# Antibody Fv variants against an EthD domain-containing protein

The target was an EthD domain-containing protein from the Terrabacteria group.

Target sequence (residues written without a prefix): MYKLTVLYPVPADPAAFDAHYSSVHVPLVHELPGLLRLEVAHVVATPDGSTPPYHLMAELYFADIESLQASMGGPQGQAAAADMSNFSSGATMLVCAVTP

Starting Fv (heavy chain H:, light chain L:, each numbered sequentially): VH: QVQLVQSGAEVKKPGASVKVSCKASGYTSTKNLMHWVRQAPGQGLEWMGRIFGLTGGTKYAPRLQDRVTMTRDTSTSTVYMELSSLRSEDTAVYYCARLDLTDDKGSFYWGQGTTVTVSS VL: DVVMTQSPLSLPVTLGQPASISCKSSQSLLYLLLNYKLNWFQQRPGQSPRRLIYEASKRDSGVPDRFSGSGSGTDFTLKISRVEAEDVGVYYCMQNLFFPYTFGQGTRLEIK

In silico complex, binder last:
């Protein structure tokens, strides 16, 4: 199993980010072929109380690396990536092998 | 088959604005990326930005972002690029270029170009 | 910005001979451990650009098989196995991984 982890930096307007993300971006992500699961988590704190560098984390699960690559490289993946400019200044993306 | 037809040539004075249109005809989808690329006389290509047809989301080249605006009208399959505070160095041919996101091959087409001349 | 450097900038070629154009990026163009976001465009005299190659090595529709792309990481090559008269023009590489997207300076191919 493989996943794409996406870390979004703190936006200028967190309420606008959340509104667009939930109503526009999430539906685009659910169009991704081969997507097994989407997990979305808001960052609420760091352990030491410092300001978190990230606002939201998404985890997109796929059966294998080939499924992740075909999905993200295809038209649906490009559409989801294109929409990111509507709500975020940029994101860190990580391709991860999931160990059971 | 998609064809891109751009608006006609324009002559502008420094400080003015220009708005170039790019209309897609034939089978079209809002799931596309419309890029704008310009070419000054005798020079290479410069990417200006792009607009996502489905959402209207834009990304601009940082050196132009204060002066460029891209919009779209989904009902007419038309995108617009507006460049304000024109300078003589903005004299160029302006191209739209469309990437189709509904086709697994990612069909990619260019408009015919629009000449914008900025002279005092 | 990612700097794209082409060489040579001027390429005179004898008809029927091979041609090779180099493109070097200031950063790796590898996306998702999958492919390289590197494109090659041809601009014939007086015409709009036309995409020849995408993802470093994939030919676009209608592009003759005498055109091939190769490379990885930061180093990419466009090859024409046998140059024909219709191949005259300027060739650009472009990266589409990092914003802003950036082009190489162009390589002008001429028949000598």
């Amino acid at each position: 199993m493989y996943k794409l982890t996406v870390l979004y930096p703190v936006p200028a307007d967190p309420a606008a980010f959340d509104a667009h993300y939930s109503s526009v971006h999430v539906p685009l992500v659910h169009e991704l072929p081969g997507l097994l699961r989407l997990e979305v988590a808001h960052v609420v704190a760091t352990p030491d109380g410092s300001t978190p560098p990230y606002h939201l984390m998404a985890e997109l699960y796929f059966a294998d690396i080939e499924s992740l690559q075909a999905s993200m490289g295809g038209p649906q993946g490009q559409a989801a990536a294109a929409d990111m400019s509507n709500f975020s200044s940029g994101a860190t993306m990580l391709v991860c092998a999931v160990t059971p | 088959q998609v064809q891109l037809v751009q608006s006609g040539a324009e002559v502008k004075k420094p400080g003015a604005s220009v708005k170039v249109s790019c209309k897609a005809s034939g089978y079209t989808s809002t799931k596309n990326l419309m890029h704008w690329v310009r070419q000054a006389p005798g020079q290479g290509l410069e990417w200006m930005g792009r607009i996502f047809g489905l959402t209207g989301g834009t990304k601009y080249a940082p050196r132009l972002q204060d002066r460029v605006t891209m919009t779209r009208d989904t009902s007419t399959s038309t995108v617009y690029m507006e460049l304000s505070s024109l300078r003589s160095e903005d004299t160029a041919v302006y191209y739209c270029a469309r990437l189709d996101l509904t086709d697994d091959k990612g069909s990619f087409y260019w408009g015919q170009g629009t000449t914008v001349t900025v002279s005092s | 910005d990612v700097v794209m450097t082409q060489s040579p900038l001027s390429l005179p070629v004898t008809l029927g001979q091979p041609a090779s154009i180099s493109c070097k990026s200031s950063q790796s163009l590898l996306y998702l451990l999958l492919n390289y976001k590197l494109n090659w465009f041809q601009q014939r005299p007086g015409q709009s650009p036309r995409r020849l190659i995408y993802e470093a090595s994939k030919r676009d529709s209608g592009v003759p098989d005498r055109f091939s792309g190769s490379g990885s990481g930061t180093d990419f090559t466009l090859k024409i196995s046998r140059v024909e008269a219709e191949d005259v023009g300027v060739y650009y590489c472009m990266q589409n991984l990092f914003f802003p997207y950036t082009f190489g300076q162009g390589t002008r191919l001429e028949i000598k």

All structures and outcomes were computed rather than measured, with each effect judged by comparing predicted interfaces.

## Trial 1: L:L32F

L:L32F, in CDR-L1, ranked better than the starting design and was carried forward. The leucine had rested against M72 and made a backbone hydrogen bond to Q69. Phenylalanine kept both interactions and also reached L4, L68 and V95. These target side chains form a hydrophobic patch spanning helix and strands, and the larger nonpolar ring probably covered it more fully.

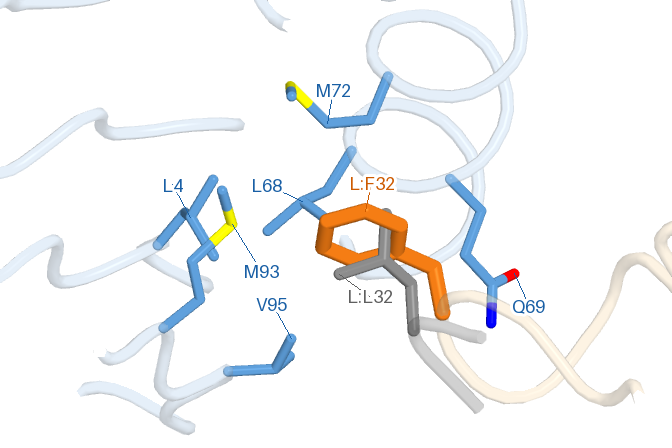
L:L32F with the old side chain in gray, the new one in orange, and target residues L4, L68, Q69, M72, M93 and V95 in blue. These views use one predicted model apiece and draw its polar contacts as dashes; only those that persist from model to model count as bonds in the text.

## Trial 2: H:G57Y and H:T58S

Together, the CDR-H2 mutations H:G57Y and H:T58S ranked worse than the best design so far and were dropped. The glycine's backbone hydrogen bond to N86 gave way to tyrosine packing against that residue, while serine lost the threonine's faint contact with S85. A bulky ring may have disturbed a loop shape that glycine allowed, but this trial could not separate the mutations.

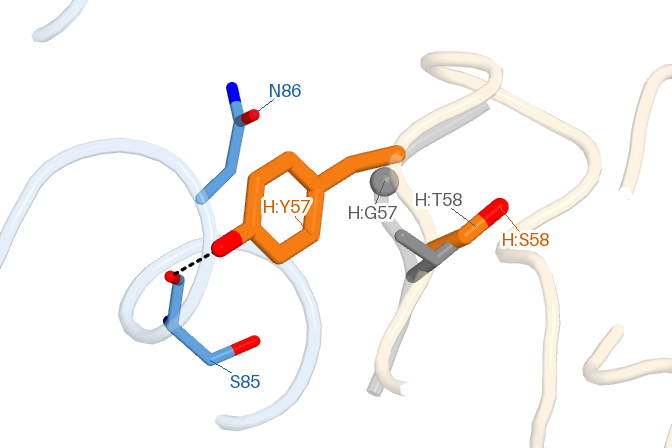
H:G57Y and H:T58S beside target residues S85 and N86.

## Trial 3: H:L54G

H:L54G left the ranking about level and was not kept. Removing this CDR-H2 side chain ended its hydrophobic contact with target L28. Meanwhile, neighbouring H:T55 gained contact with V24 and both packed against and hydrogen-bonded to D83, which may have offset the loss.

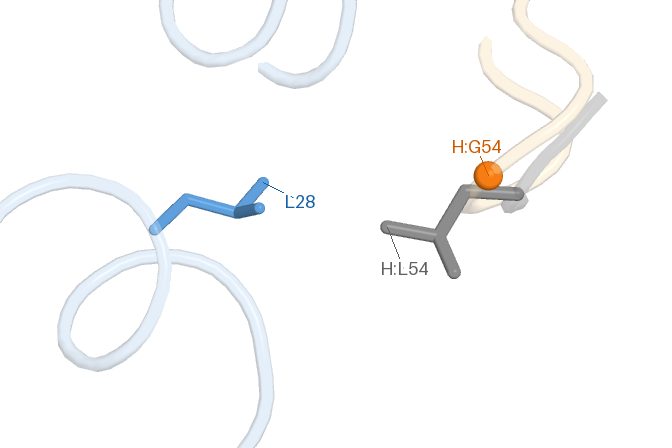
H:L54G with target residue L28.

## Trial 4: H:L101F

With H:L101F in CDR-H3, the design ranked far worse, so leucine stayed. It had sat against Q78 and A79, and phenylalanine retained those partners while adding P75. The contacts alone did not explain the drop. One possibility was that a rigid ring fitted this helical surface less comfortably than leucine did.

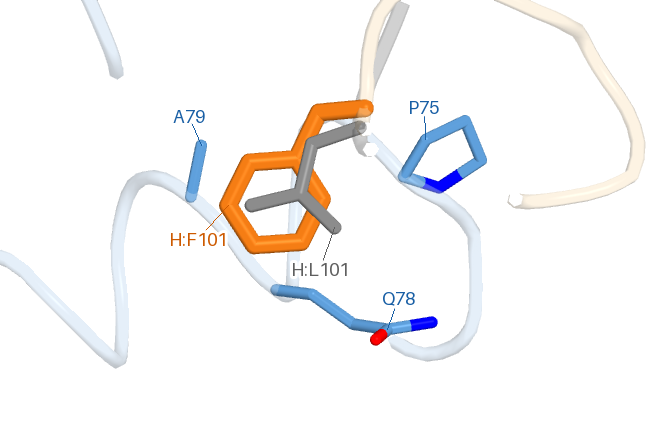
H:L101F near target residues P75, Q78 and A79.

## Trial 5: L:L34F

The CDR-L1 mutation L:L34F ranked about the same as the best design so far and was set aside. Leucine and phenylalanine both lay against Q69, and adjacent L:L33 picked up a contact with I65. The ring itself found no new partner, suggesting that extra bulk had little to offer here.

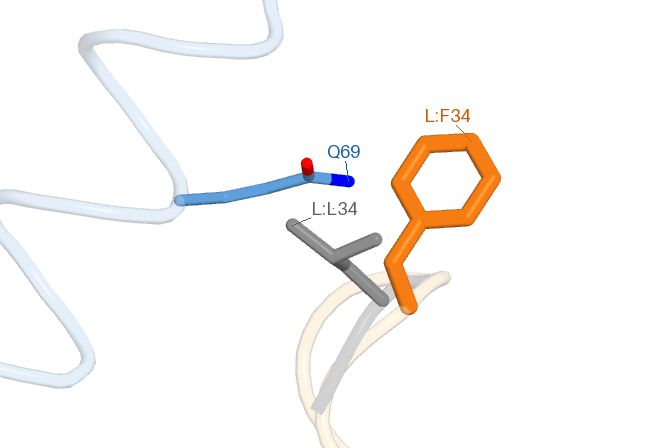
L:L34F next to target residue Q69.

## Trial 6: H:N32Y and L:L34V

Combining H:N32Y with L:L34V gave a variant that ranked better and became the best design so far. At H:32, in CDR-H1, neither asparagine nor tyrosine engaged the target consistently. Valine at L:34 met Q69 as leucine had, and the backbone hydrogen bond from H:G57 to N86 disappeared. These contacts did not account for the gain, and neither mutation could be credited alone.

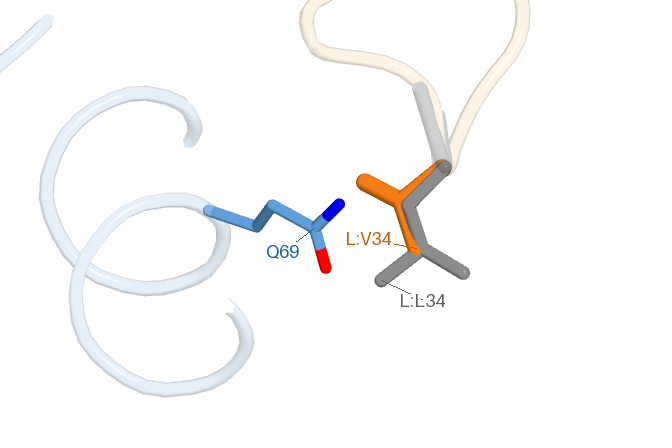
L:L34V next to target residue Q69.

## Trial 7: H:F52V

H:F52V ranked far worse and was discarded. The CDR-H2 phenylalanine had covered A79, A82 and D83, where small alanine side chains plausibly let a broad ring lie close to the helix. The valine variant could not be placed on the target with confidence, so its contacts were unknown. Loss of the ring's packing surface was a likely but unconfirmed cause.

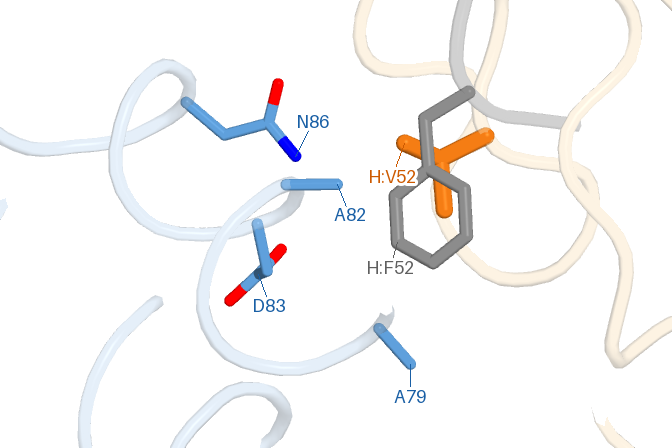
H:F52V with target residues A79, A82, D83 and N86.

## Trial 8: H:F52I

At the same position, H:F52I also ranked far worse, and phenylalanine was retained. Isoleucine touched D83 but neither A79 nor A82. The surrounding interface rearranged: H:L33 reached A79, H:T55 met V24 but lost its hydrogen bond to N86, and H:L101 exchanged its Q78 contact for a backbone hydrogen bond to Q76. Taken with the valine result, this suggested that smaller, beta-branched side chains could not replace the ring.

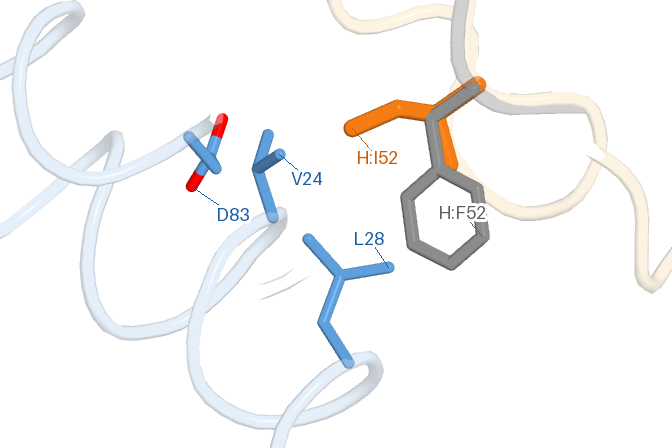
H:F52I, with the old binder laid onto the new pose, near target residues V24, L28 and D83.

## Trial 9: L:F32Y

Adding a hydroxyl through L:F32Y made the design rank worse, and the mutation was not adopted. Tyrosine held on to V95 but lost L4, L68, M72 and the backbone hydrogen bond to Q69. Burying a polar group without a partner is costly, which may have kept the ring from settling into the hydrophobic patch.

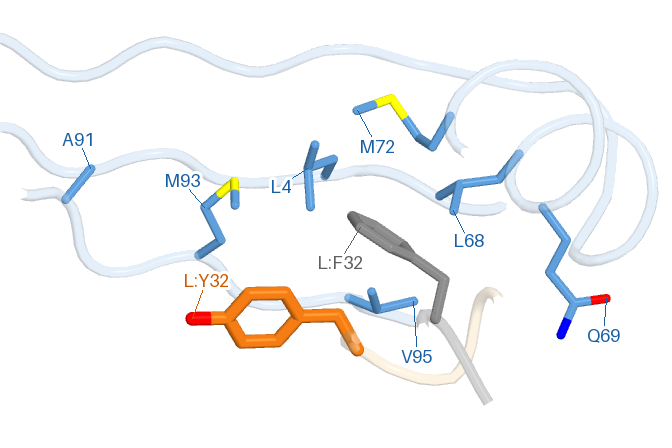
L:F32Y among target residues L4, L68, Q69, M72, A91, M93 and V95.

## Trial 10: L:Y31F

L:Y31F, which removed a hydroxyl in CDR-L1, ranked far worse and was dropped. Both rings only grazed M72 and G73, and the H:G57 backbone hydrogen bond to N86 returned. Nothing in these contacts explained so large a fall. The hydroxyl might have helped organize the antibody's own loops, though that remained a guess.

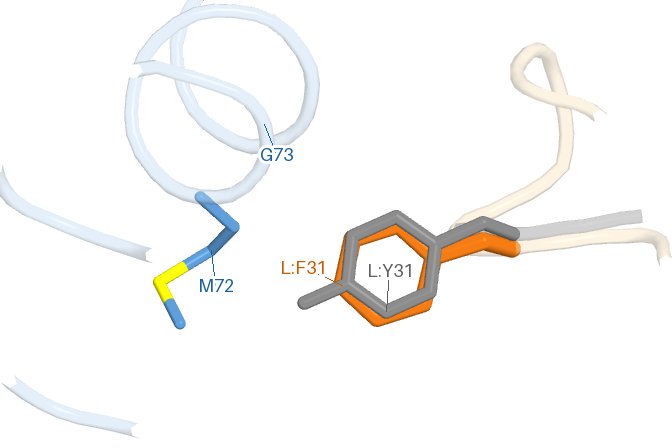
L:Y31F beside target residues M72 and G73.

## Trial 11: H:K31L and H:G53L

The variant carrying H:K31L and H:G53L ranked far worse, and neither mutation was kept. In CDR-H1, lysine had formed a salt bridge with target E31, whereas the uncharged leucine merely brushed A79. Position H:53, in CDR-H2, had no stable target contact before or after. Elsewhere, H:T55 gained packing with D83 and H:G57 regained its backbone bond to N86. The lost charge pair was a plausible cause, but replacing glycine could also have strained CDR-H2.

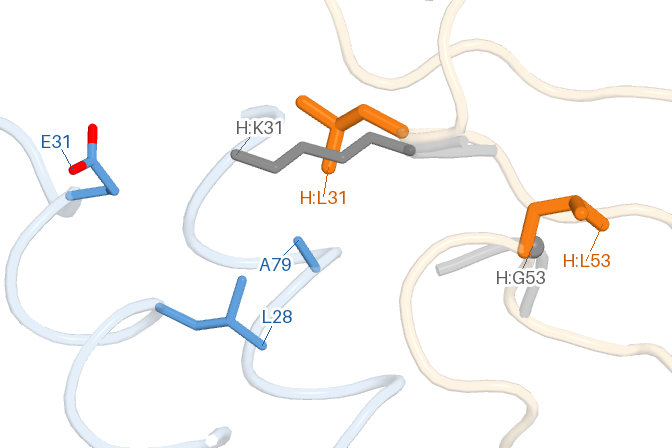
H:K31L and H:G53L with target residues L28, E31 and A79.

## Trial 12: L:N35F

L:N35F ranked better and joined the best design so far. The CDR-L1 asparagine had made no lasting contact with the target, while phenylalanine settled against Q69 and G73. Glycine leaves the helix backbone exposed, which probably gave the flat ring a surface to lie on and extended the interface beside L:F32.

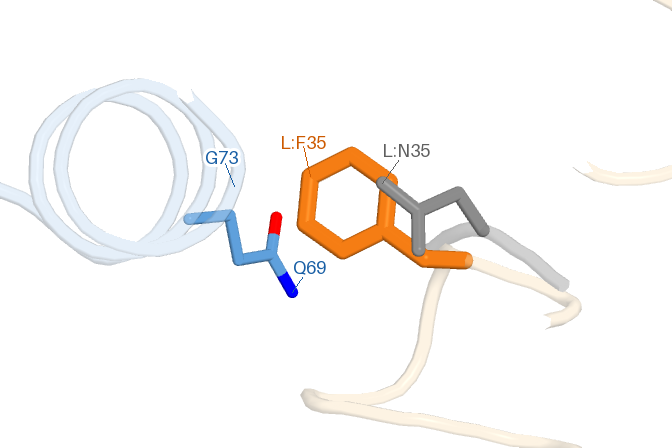
L:N35F alongside target residues Q69 and G73.

## Trial 13: L:F32I

The design ranked worse with L:F32I, so phenylalanine remained. Isoleucine preserved the backbone hydrogen bond to Q69 and leaned against Q69 and M72, but fell short of L4, L68 and V95. This resembled the starting leucine. Across the residues tried, the patch appeared to favor both the reach of a ring and a wholly nonpolar tip.

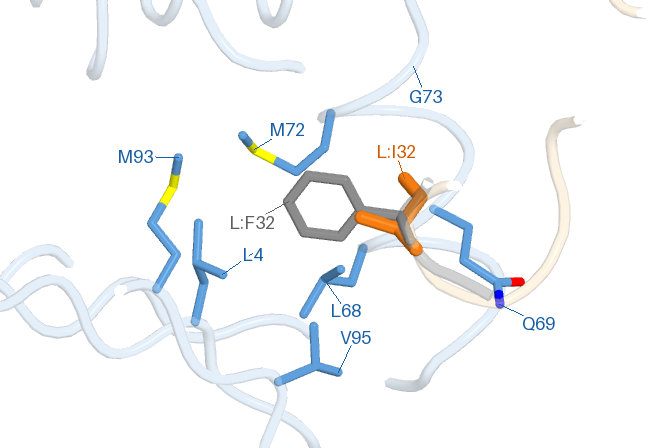
L:F32I among target residues L4, L68, Q69, M72, G73, M93 and V95.

## Trial 14: H:D104I

H:D104I made little difference to the ranking and was not carried forward. Aspartate and isoleucine alike had only glancing contact with P75. This CDR-H3 position seemed too peripheral for the exchange of a charge for a hydrophobic group to matter.

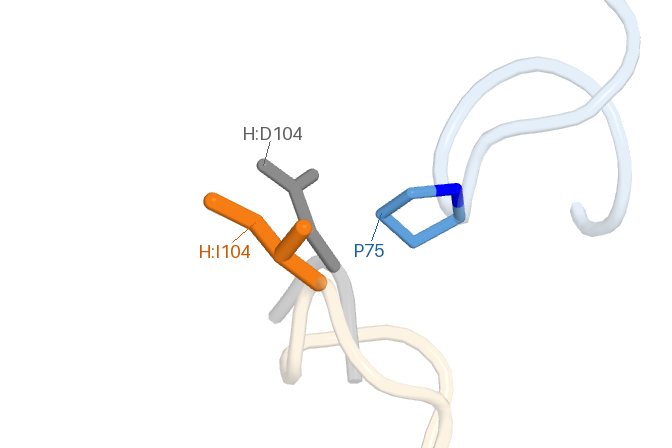
H:D104I near target residue P75.

## Trial 15: H:L101Y

H:L101Y ranked far worse than the best design so far and was rejected. Tyrosine kept A79 and reached target L28 and P75, but gave up Q78, and H:T55 lost its hydrogen bond to N86. As with phenylalanine, new partners brought no benefit, suggesting that an aromatic ring was the wrong shape for this site.

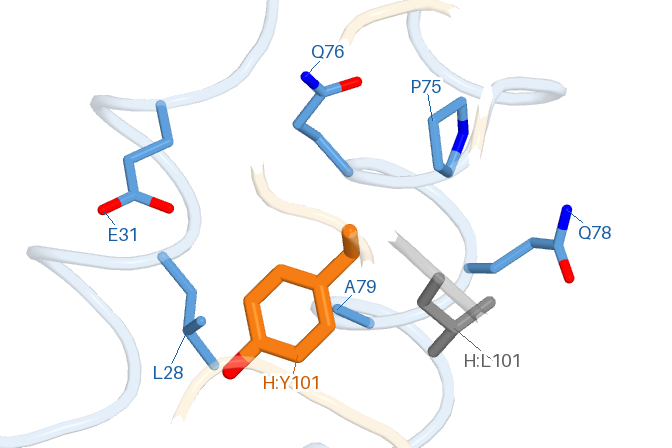
H:L101Y with target residues L28, E31, P75, Q76, Q78 and A79.

## Trial 16: H:L101V and L:L33Q

Made together, H:L101V and L:L33Q ranked far worse and were discarded. Valine contacted P75 and A79 instead of Q78 and A79. In CDR-L1, the leucine had skimmed I65 and Q69, and glutamine skimmed only Q69. H:R50, in CDR-H2, also lost its hydrogen bonds to S85 and the A82 backbone. Valine may have been too short to sit as leucine did, although the light-chain mutation could have contributed.

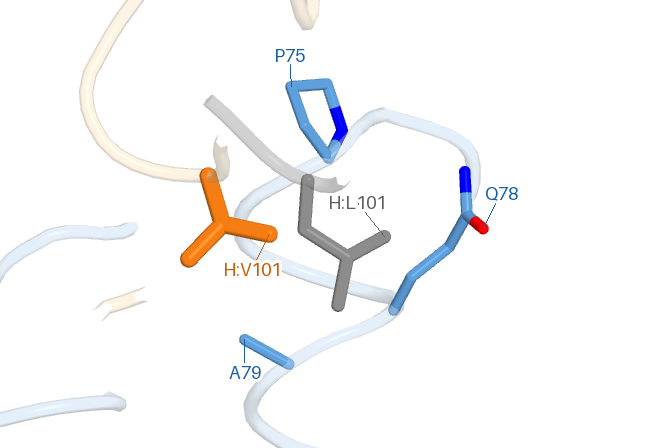
H:L101V near target residues P75, Q78 and A79.

## Trial 17: H:L101D and L:F32I

The pairing of H:L101D with L:F32I ranked far worse, leaving the best design so far unchanged. Aspartate made a backbone hydrogen bond to Q78 but lost the packing against Q78 and A79. Isoleucine again missed L4, L68 and V95, and H:R50 no longer bonded to the A82 backbone. Because L:F32I alone had cost less, aspartate probably added to the penalty, perhaps by putting a charge where a nonpolar side chain had fitted.

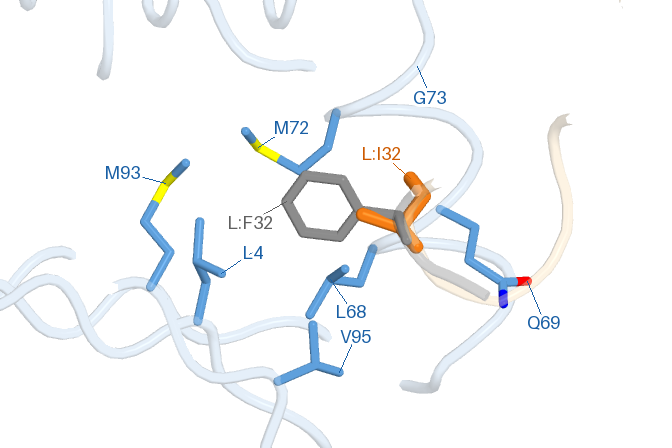
L:F32I with target residues L4, L68, Q69, M72, G73, M93 and V95.

## Trial 18: H:T58S

On its own, H:T58S ranked about the same and was not kept. Both threonine and serine lay at the edge of contact with S85 and N86. H:R50 lost its hydrogen bonds to S85 and the A82 backbone at no evident cost, so their loss was unlikely to explain trials 16 and 17 by itself. The result also pointed to H:G57Y as the liability in trial 2, although the background design had since changed.

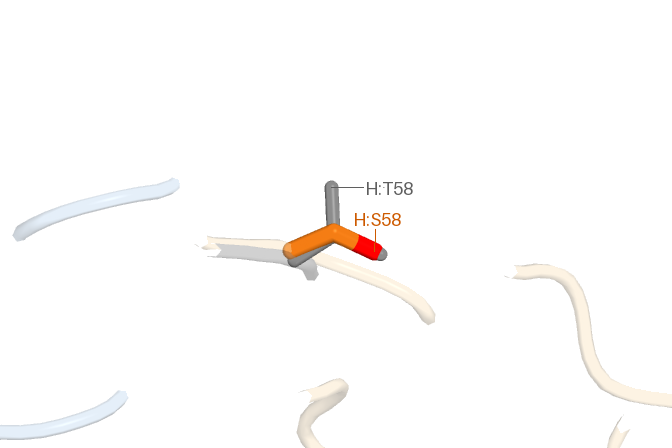
H:T58S, with no target residue close enough to be drawn.

## The final design

The overall best design came from trial 12 and carried L:L32F, H:N32Y, L:L34V and L:N35F. It ranked far better than the start, and its interface was predicted with confidence.

Final sequence: VH: QVQLVQSGAEVKKPGASVKVSCKASGYTSTKYLMHWVRQAPGQGLEWMGRIFGLTGGTKYAPRLQDRVTMTRDTSTSTVYMELSSLRSEDTAVYYCARLDLTDDKGSFYWGQGTTVTVSS VL: DVVMTQSPLSLPVTLGQPASISCKSSQSLLYFLVFYKLNWFQQRPGQSPRRLIYEASKRDSGVPDRFSGSGSGTDFTLKISRVEAEDVGVYYCMQNLFFPYTFGQGTRLEIK

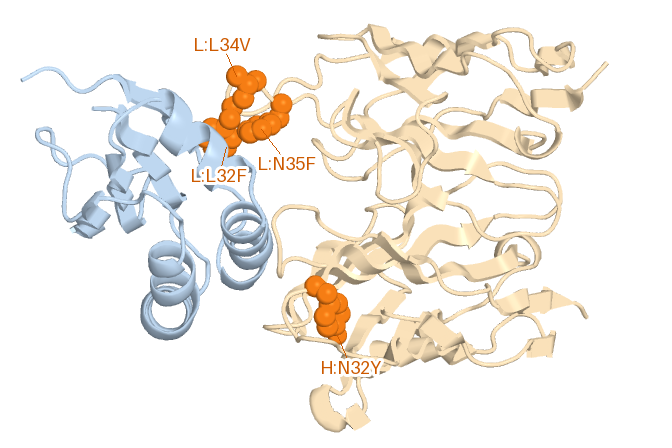
The whole final complex, with the target in pale blue, the binder in pale orange and side chains that differ from the start as orange spheres.

## What the predictions favored

On the light chain, the predictions favored phenylalanine at L:32, reaching the hydrophobic patch of L4, L68, M72 and V95, and another at L:35, lying against Q69 and G73. Leucine, isoleucine and tyrosine all fared worse at L:32. Tyrosine was strongly preferred to phenylalanine at L:31 despite its marginal contact. H:Y32 and L:V34 were supported only as a pair.

On the heavy chain, they favored phenylalanine at H:52 across A79, A82 and D83, and leucine at H:101 against Q78 and A79. The clearest substitutions to avoid were valine or isoleucine at H:52 and aromatic rings at H:101. Paired mutations argued less directly against aspartate or valine at H:101, and for keeping the H:K31 salt bridge to E31 and the glycines at H:53 and H:57.

H:54, H:58 and H:104 tolerated the single mutations tried, as did L:34. Stronger predicted binding appeared to depend on well-fitting nonpolar side chains at L:32, L:35, H:52 and H:101, and simply touching more of the target was not enough.